# Side-chain requirements of a minibinder against a RelE/ParE family toxin

The target was a bacterial toxin of the RelE/ParE family, from a type II toxin-antitoxin system: MHSWTIEFVNSEAEAEFLALPADIKARLDRIILLIMEYGLERIGEPNIKHLRGKLWELRAHGRTGQARSIHATMTGRRIIILRSFIKKTAKTPERGITLALARLKKLEP

The starting design was an 82-residue minibinder: MSERLRKLNDETVDVKEEFYEKADKKLEDLLKEAKEKGEDSPENVKKIFREHGKKATKERNKILAKFLKKRRKIRAEEAAEQ

Predicted starting complex, target first:
């Protein structure tokens, strides 16, 4: 069975992720590990939410807050991390989704 | 999910949290050292962040690969026991 790969879409997405609190990053990494092992669609709520099309949202709670990480799956079993941020409101802002889509579009030829 | 895999999940979070705490501290130290030497121009600070980020991501990915292998080994052993 082919292995899934994980990458950041660009250096801005990498910086966003690395700026998250350490406990949150660790919990996001565990969710990513499970996706790599079982595939995206076998991991259910509340840890993962389908947004639209290829976009999925990982959800993690830490001691200091909650975070979201938006990623896409690509052909060849690739997981692309598009955005990460601390949740400041109950809803994921539409601007966050729009930016994730813009970053994804620049990656696809 | 078996108890072995459940314990590995908890270990994964603990190990990764410690890794990120150390990586964050190393970045803090690099920035402090640059400031003490008068080498903290905006361009150099940006370079420190970029280079540290790439190194941290590379090590993060190595750790993830190690845990993925451990999970697969446990699952194979448990499947053989049935």
């Amino acid at each position: 069975m082919h292995s899934w790969t994980i990458e950041f879409v660009n250096s801005e997405a990498e910086a966003e992720f690395l700026a998250l609190p350490a406990d949150i990053k660790a919990r996001l990494d565990r969710i990513i590990l499970l996706i790599m092992e079982y595939g995206l669609e076998r991991i259910g709520e509340p840890n993962i939410k389908h947004l639209r099309g290829k976009l999925w949202e990982l959800r993690a709670h830490g001691r200091t807050g909650q975070a979201r990480s938006i990623h896409a799956t690509m052909t060849g079993r690739r997981i692309i991390i598009l955005r990460s941020f601390i949740k400041k409101t109950a809803k994921t802002p539409e601007r966050g989704i729009t930016l994730a889509l813009a970053r994804l579009k620049k990656l696809e030829p | 999910m078996s108890e072995r895999l459940r314990k590995l999940n908890d270990e994964t979070v603990d190990v990764k949290e410690e890794f990120y705490e150390k990586a964050d501290k190393k970045l803090e130290d690099l920035l402090k050292e640059a400031k003490e030497k008068g080498e903290d121009s905006p361009e150099n600070v940006k370079k420190i962040f970029r280079e540290h980020g790439k190194k941290a991501t590379k090590e993060r990915n190595k750790i993830l690969a190690k845990f993925l292998k451990k999970r697969r080994k446990i699952r194979a052993e448990e499947a053989a026991e049935q």

The site centered on the target's helical residues between E14 and Y38, with strand residue F8 and loop residue R63 nearby. Binder helix 1 lay against target A22, D23, K25, A26, D29 and R30, while helix 2 ran from target F8 and E14, past D29 and L33, to E37 and Y38.

All complexes were modeled, and every binding outcome was computed from them rather than measured. Each variant was compared with its parent, the best design up to that point.

## 1. N9D+K55E

Binder N9, in helix 1, rested against target R30; K55, in helix 2, had no stable partner. The pair was predicted to improve binding and was carried forward. D9 only grazed target R30 and L34, E55 remained free, and binder R71 gained packing against target Y38. Added negative charge may suit the region around R30, but neither edit was tested alone.

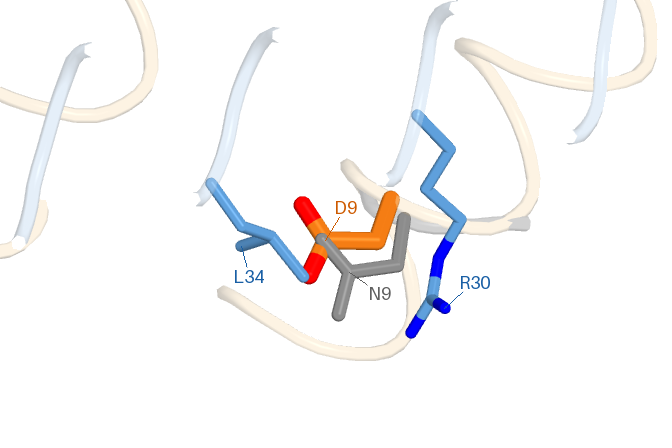
N9D beside target R30 and L34, with the old side chain gray, the new one orange and target residues blue. Each close-up shows one of several predicted models, with close polar atoms joined by dashes; the discussion ignores those that don't recur across predictions.

## 2. V13S+Y20H

In helix 1, V13 touched target R30, while Y20 covered target A22, K25, A26 and D29 and hydrogen-bonded to D29. Predicted binding was greatly reduced, and the binder could not be placed reliably. Both edits removed nonpolar surface, a plausible cost that could not be apportioned between them.

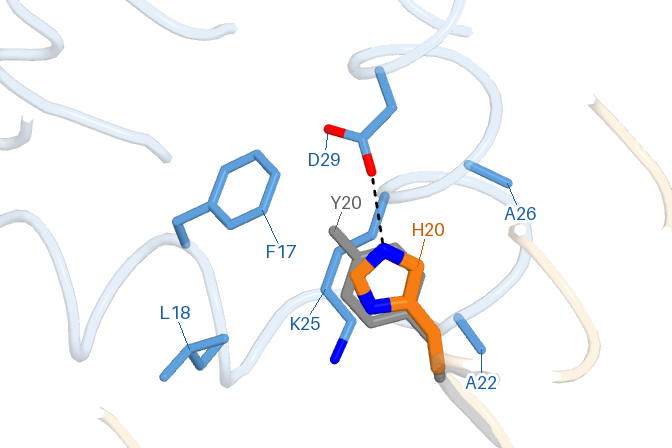
Y20H with target A22, K25, A26 and D29.

## 3. R72Y

Binder R72, in helix 2, lightly brushed target H2, S3, M36 and E37. Tyrosine was strongly disfavored by the calculation. It hydrogen-bonded to the backbone of target M36, but binder R71 lost its packing against target Y38. The ring may have disturbed its neighbors in this parent.

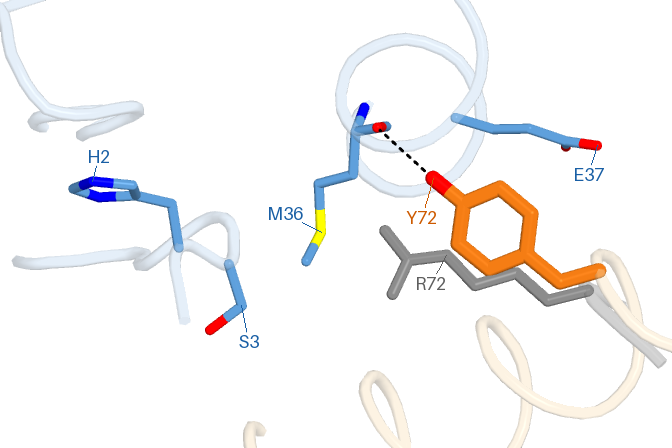
R72Y with target H2, S3, M36 and E37.

## 4. F67K

Binder F67, in helix 2, made only marginal contact with target L33. The edit was expected to reduce affinity sharply, although K67 lay more fully against L33. The contacts did not explain this; a charge may be unwelcome beside leucine, or the ring may have supported the binder's own fold.

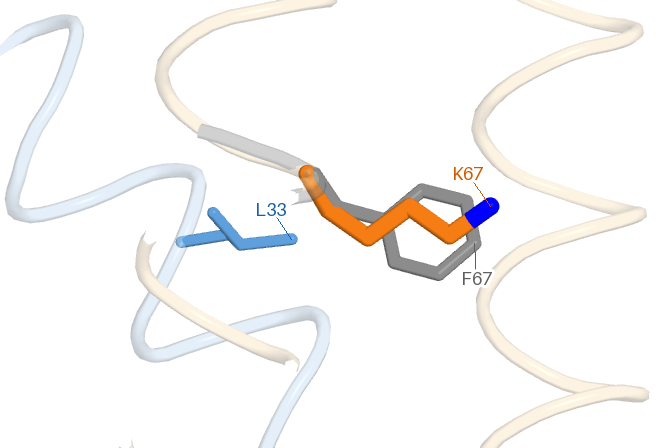
F67K beside target L33.

## 5. E17R

Binder E17, in helix 1, touched target D23 and formed a salt bridge with target R63. The predicted effect of reversing its charge was negative. R17 still met D23 but could not pair with R63, and losing that bridge was the likely cost.

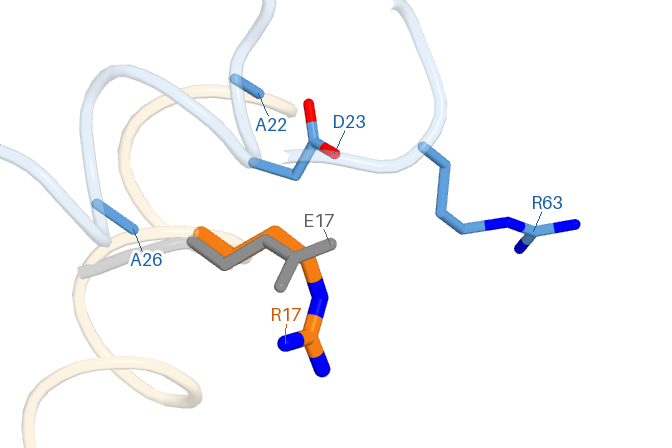
E17R with target D23 and R63.

## 6. Y20W

Binder Y20 spanned target A22, K25, A26 and D29. Tryptophan was predicted to impair binding severely. It kept a hydrogen bond to D29 but leaned toward target F17 and L18, away from A26. Binder T57 lost its hydrogen bond to target E14, and binder R60 its contact with target F17, suggesting that the larger ring crowded helix 2.

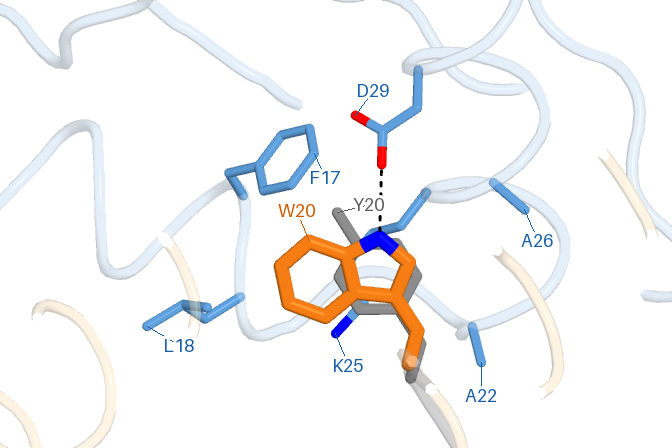
Y20W with target F17, L18, A22, K25, A26 and D29.

## 7. E17D

This edit shortened the binder glutamate that paired with target R63, while preserving its charge. Predicted binding was reduced. D17 retained contact with target D23 but made no salt bridge, so the position apparently needed reach as well as negative charge.

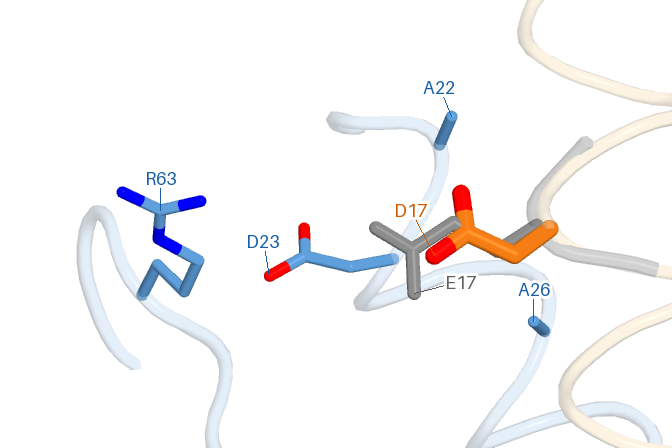
E17D with target D23 and R63.

## 8. L68A

Binder L68, in helix 2, sat against target M36 and E37. The predicted effect was strongly negative, and no dependable binding arrangement emerged. Alanine was probably too small to cover the methionine and the aliphatic part of the glutamate.

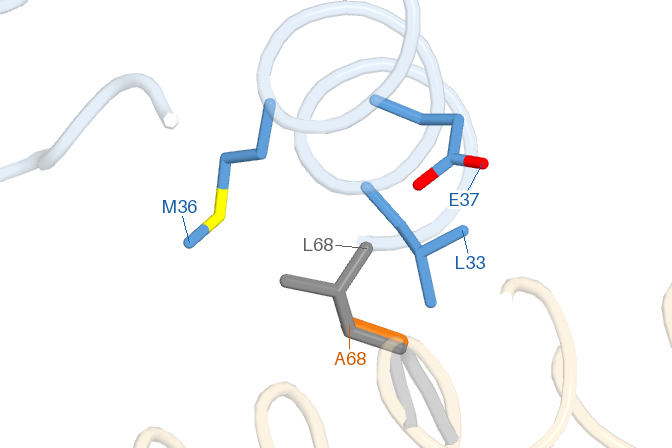
L68A, laid onto the parent's pose, with target L33, M36 and E37.

## 9. K16A

Binder K16, in helix 1, touched target A26 and D29 and formed a salt bridge with D29. The edit was expected to enhance affinity, and the variant became the parent. A16 kept only the A26 contact, and binder R60 lost contact with target F17. Because R60 also paired with D29, the lysine may have been redundant, whereas alanine favors helices and fits close against another alanine.

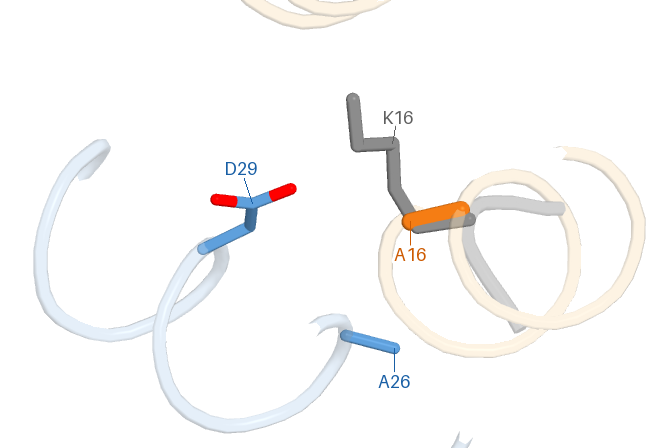
K16A with target A26 and D29.

## 10. E17I+L64F

Binder E17 touched target A22 and D23 and bridged to R63; L64, in helix 2, lay against target D29. The combination was heavily disfavored by the calculation. I17 kept only D23. F64 reached target I6, D29, I32, L33 and M36, but contacts from binder A56, R60 and L68 to target L18, D29 and L33, respectively, disappeared. The missing bridge, displacement by the ring, or both could have been responsible.

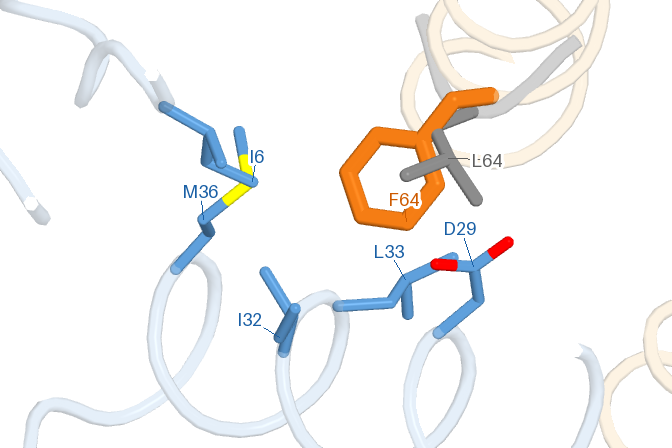
L64F with target I6, D29, I32, L33 and M36.

## 11. Y20E+K54T

Binder Y20 hydrogen-bonded to target D29, and K54, in helix 2, skirted target E14. Predicted binding fell steeply. T54 remained peripheral, while E20 formed a salt bridge with target K25 but sat near the like charge of D29. Contacts shifted elsewhere too, with binder T57 leaving target F8. Repulsion and loss of the ring were plausible causes, though K54T could have contributed.

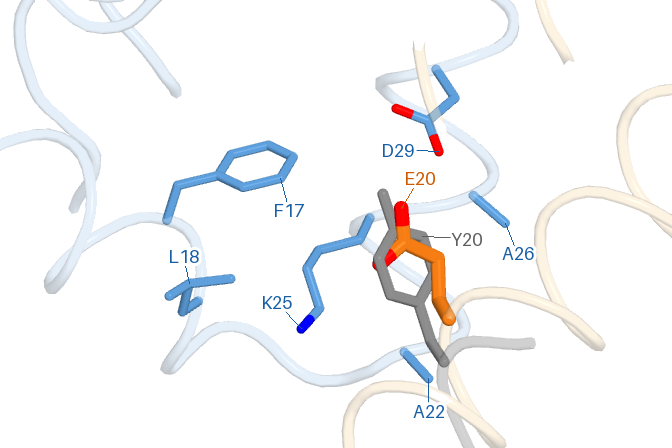
Y20E with target A22, K25, A26 and D29.

## 12. L68F+R72Y

Binder L68 covered target L33, M36 and E37, and R72 lay at the edge of that patch. Predicted binding was essentially unchanged, so the parent was kept. F68 touched target S3, M36 and E37, while Y72 had no lasting partner. Binder T12 and L64 picked up target L33, and binder R71 lost its hydrogen bond to target Y38. The earlier penalty for R72Y thus appeared to depend on context, which here included both F68 and A16.

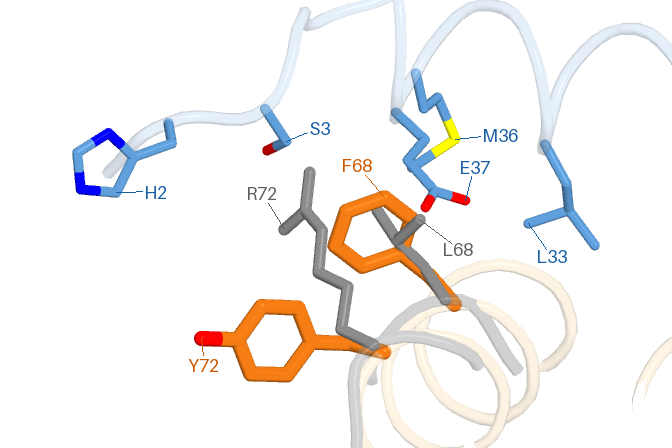
L68F+R72Y with target H2, S3, L33, M36 and E37.

## 13. E17W+R60K

Binder E17 paired with target R63, and R60, in helix 2, with target D29. Together the edits were predicted to impair binding. K60 preserved its salt bridge, and binder R72 gained a hydrogen bond to the backbone of target H2. W17 touched target A22 and D23 without bridging to R63, echoing the other replacements of E17, although R60K may have shared the cost.

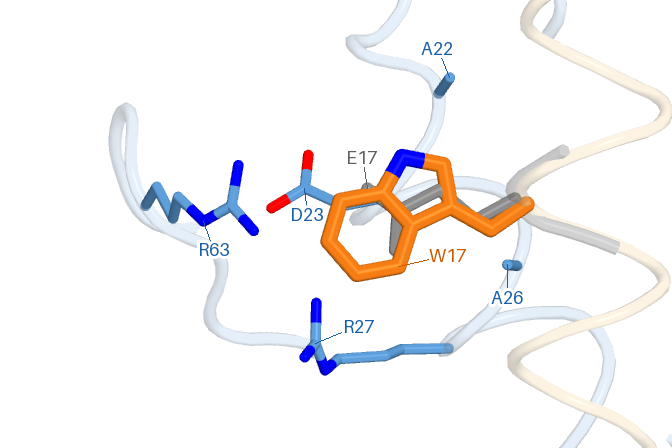
E17W with target A22, D23 and R63.

## 14. T57A

Binder T57, in helix 2, rested on target F8 and hydrogen-bonded to target E14. Alanine was expected to reduce affinity substantially. It only skimmed E14, and binder A56 and L68 lost contact with target L18 and E37, respectively. Threonine probably suited this spot by offering a methyl group to the ring and a hydroxyl to the carboxylate.

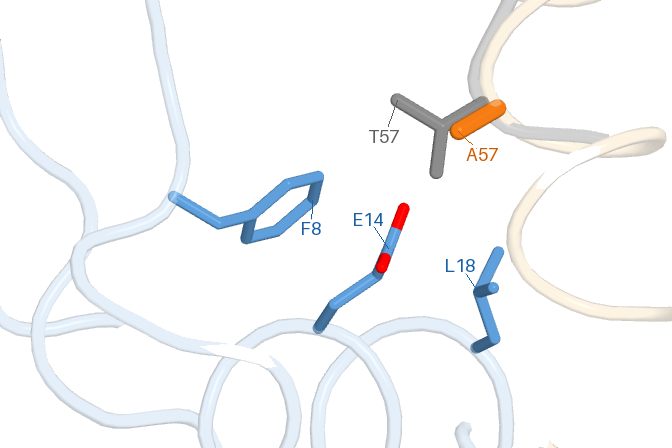
T57A with target F8, E14 and L18.

## 15. R50M

Binder R50, in helix 2, had no persistent contact with the target. The predicted effect was about neutral, and the edit was not retained. M50 reached target S11, but a small polar residue at the rim presumably offered methionine little to bury.

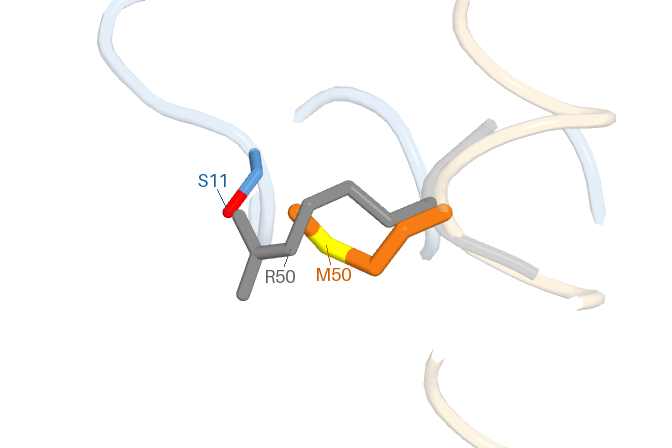
R50M beside target S11.

## 16. R71N

Binder R71, in helix 2, lay against target E37 and Y38, forming a salt bridge with the former and a hydrogen bond with the latter. Asparagine was disfavored by the calculation. It kept only packing against E37, and binder A56 and L68 lost target L18 and L33, respectively. It likely lacked the length and charge to engage E37 and Y38 together.

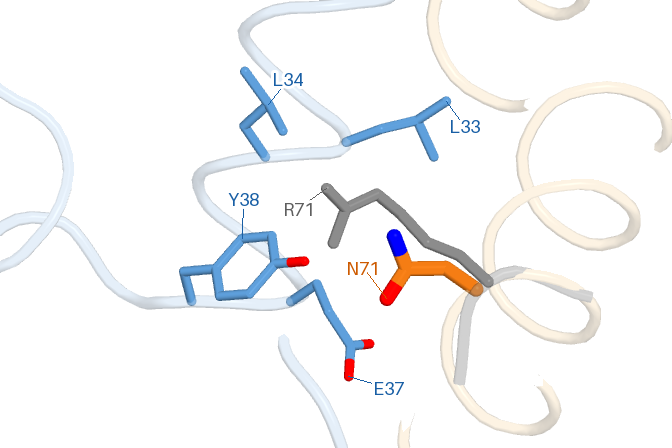
R71N with target E37 and Y38.

## 17. F67N+R71E

Binder F67 bordered target L33, while R71 engaged target E37 and Y38. The pair was predicted to impair binding greatly. N67 stayed marginal, and E71 abandoned both partners for a salt bridge with target R30. Binder Y20 and R60 gained contact with target F17. Each position had already suffered from a single edit, so both changes may have mattered.

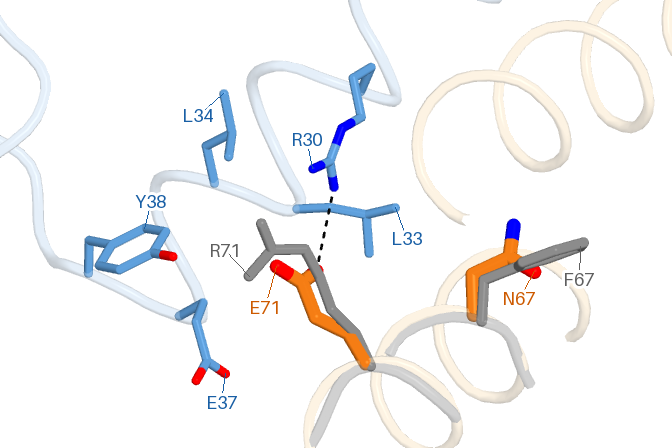
F67N+R71E with target R30, L33, E37 and Y38.

## 18. G53Y

Binder G53, in helix 2, lay just within reach of target E14 and L18. With tyrosine, predicted binding was about the same, and the parent stood. Y53 settled against target A15 and L18 while binder A56 lost L18, so one contact may simply have replaced another.

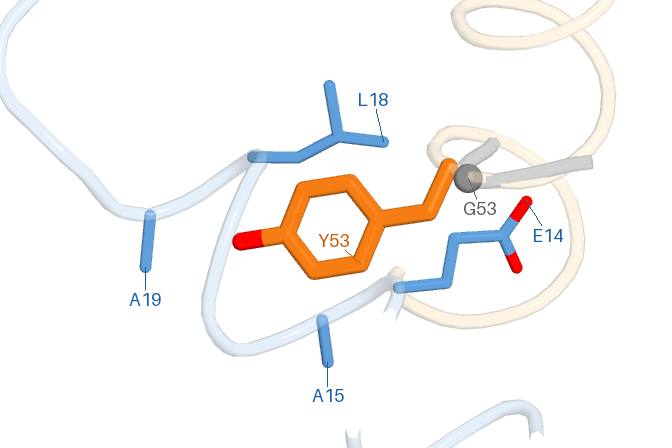
G53Y with target E14, A15, L18 and A19.

## 19. R60K+R72S

Binder R60 bridged to target D29, and R72 lightly touched target H2, S3, M36 and E37. The predicted effect was large and negative. K60 maintained the bridge, S72 only brushed E37, and binder A56 lost target L18. These modest changes did not explain the size of the drop, and neither edit was isolated.

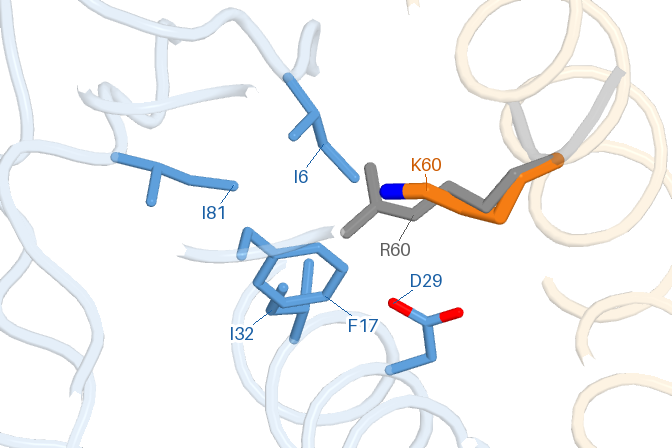
R60K with target I6, F17, D29, I32 and I81.

## The resulting design

The best design carried N9D+K16A+K55E: MSERLRKLDDETVDVAEEFYEKADKKLEDLLKEAKEKGEDSPENVKKIFREHGKEATKERNKILAKFLKKRRKIRAEEAAEQ

Its interface was modeled with confidence, and it was predicted to bind far better than the starting design.

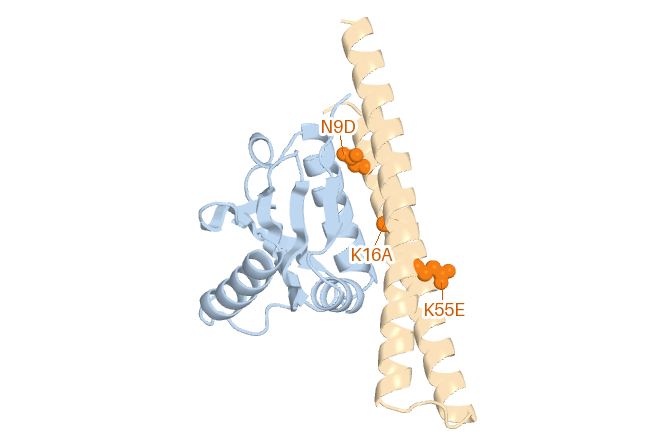
The final complex, with the target pale blue, the binder pale orange and side chains differing from the start as orange spheres.

## What the predictions favor against this target

On binder helix 1, the predictions favored alanine over lysine at 16, facing target A26, and a glutamate at 17 long enough to reach target R63. Position 20 was best served by tyrosine, covering target A22, K25 and A26 while hydrogen-bonding to D29. Acids at binder positions 9 and 55 were favored as a pair.

On helix 2, they favored threonine at 57 for target F8 and E14, a large hydrophobic residue at 68 near target M36, and arginine at 71 for target E37 and Y38. Phenylalanine at 67 was preferred despite its slight contact. Binder V13, R60, L64 and R72 appeared safest left in place, although much of that evidence came from paired edits. Binder D24 and R75 supplied salt bridges to target K25 and E37 but were never varied.

The calculations argued against shrinking binder positions 57, 68 or 71, enlarging 20, placing polar residues at 67, or giving up the bridge to target R63. Extra contacts at binder positions 50 and 53 brought no predicted gain, and new interactions elsewhere tended not to compensate when established ones were lost.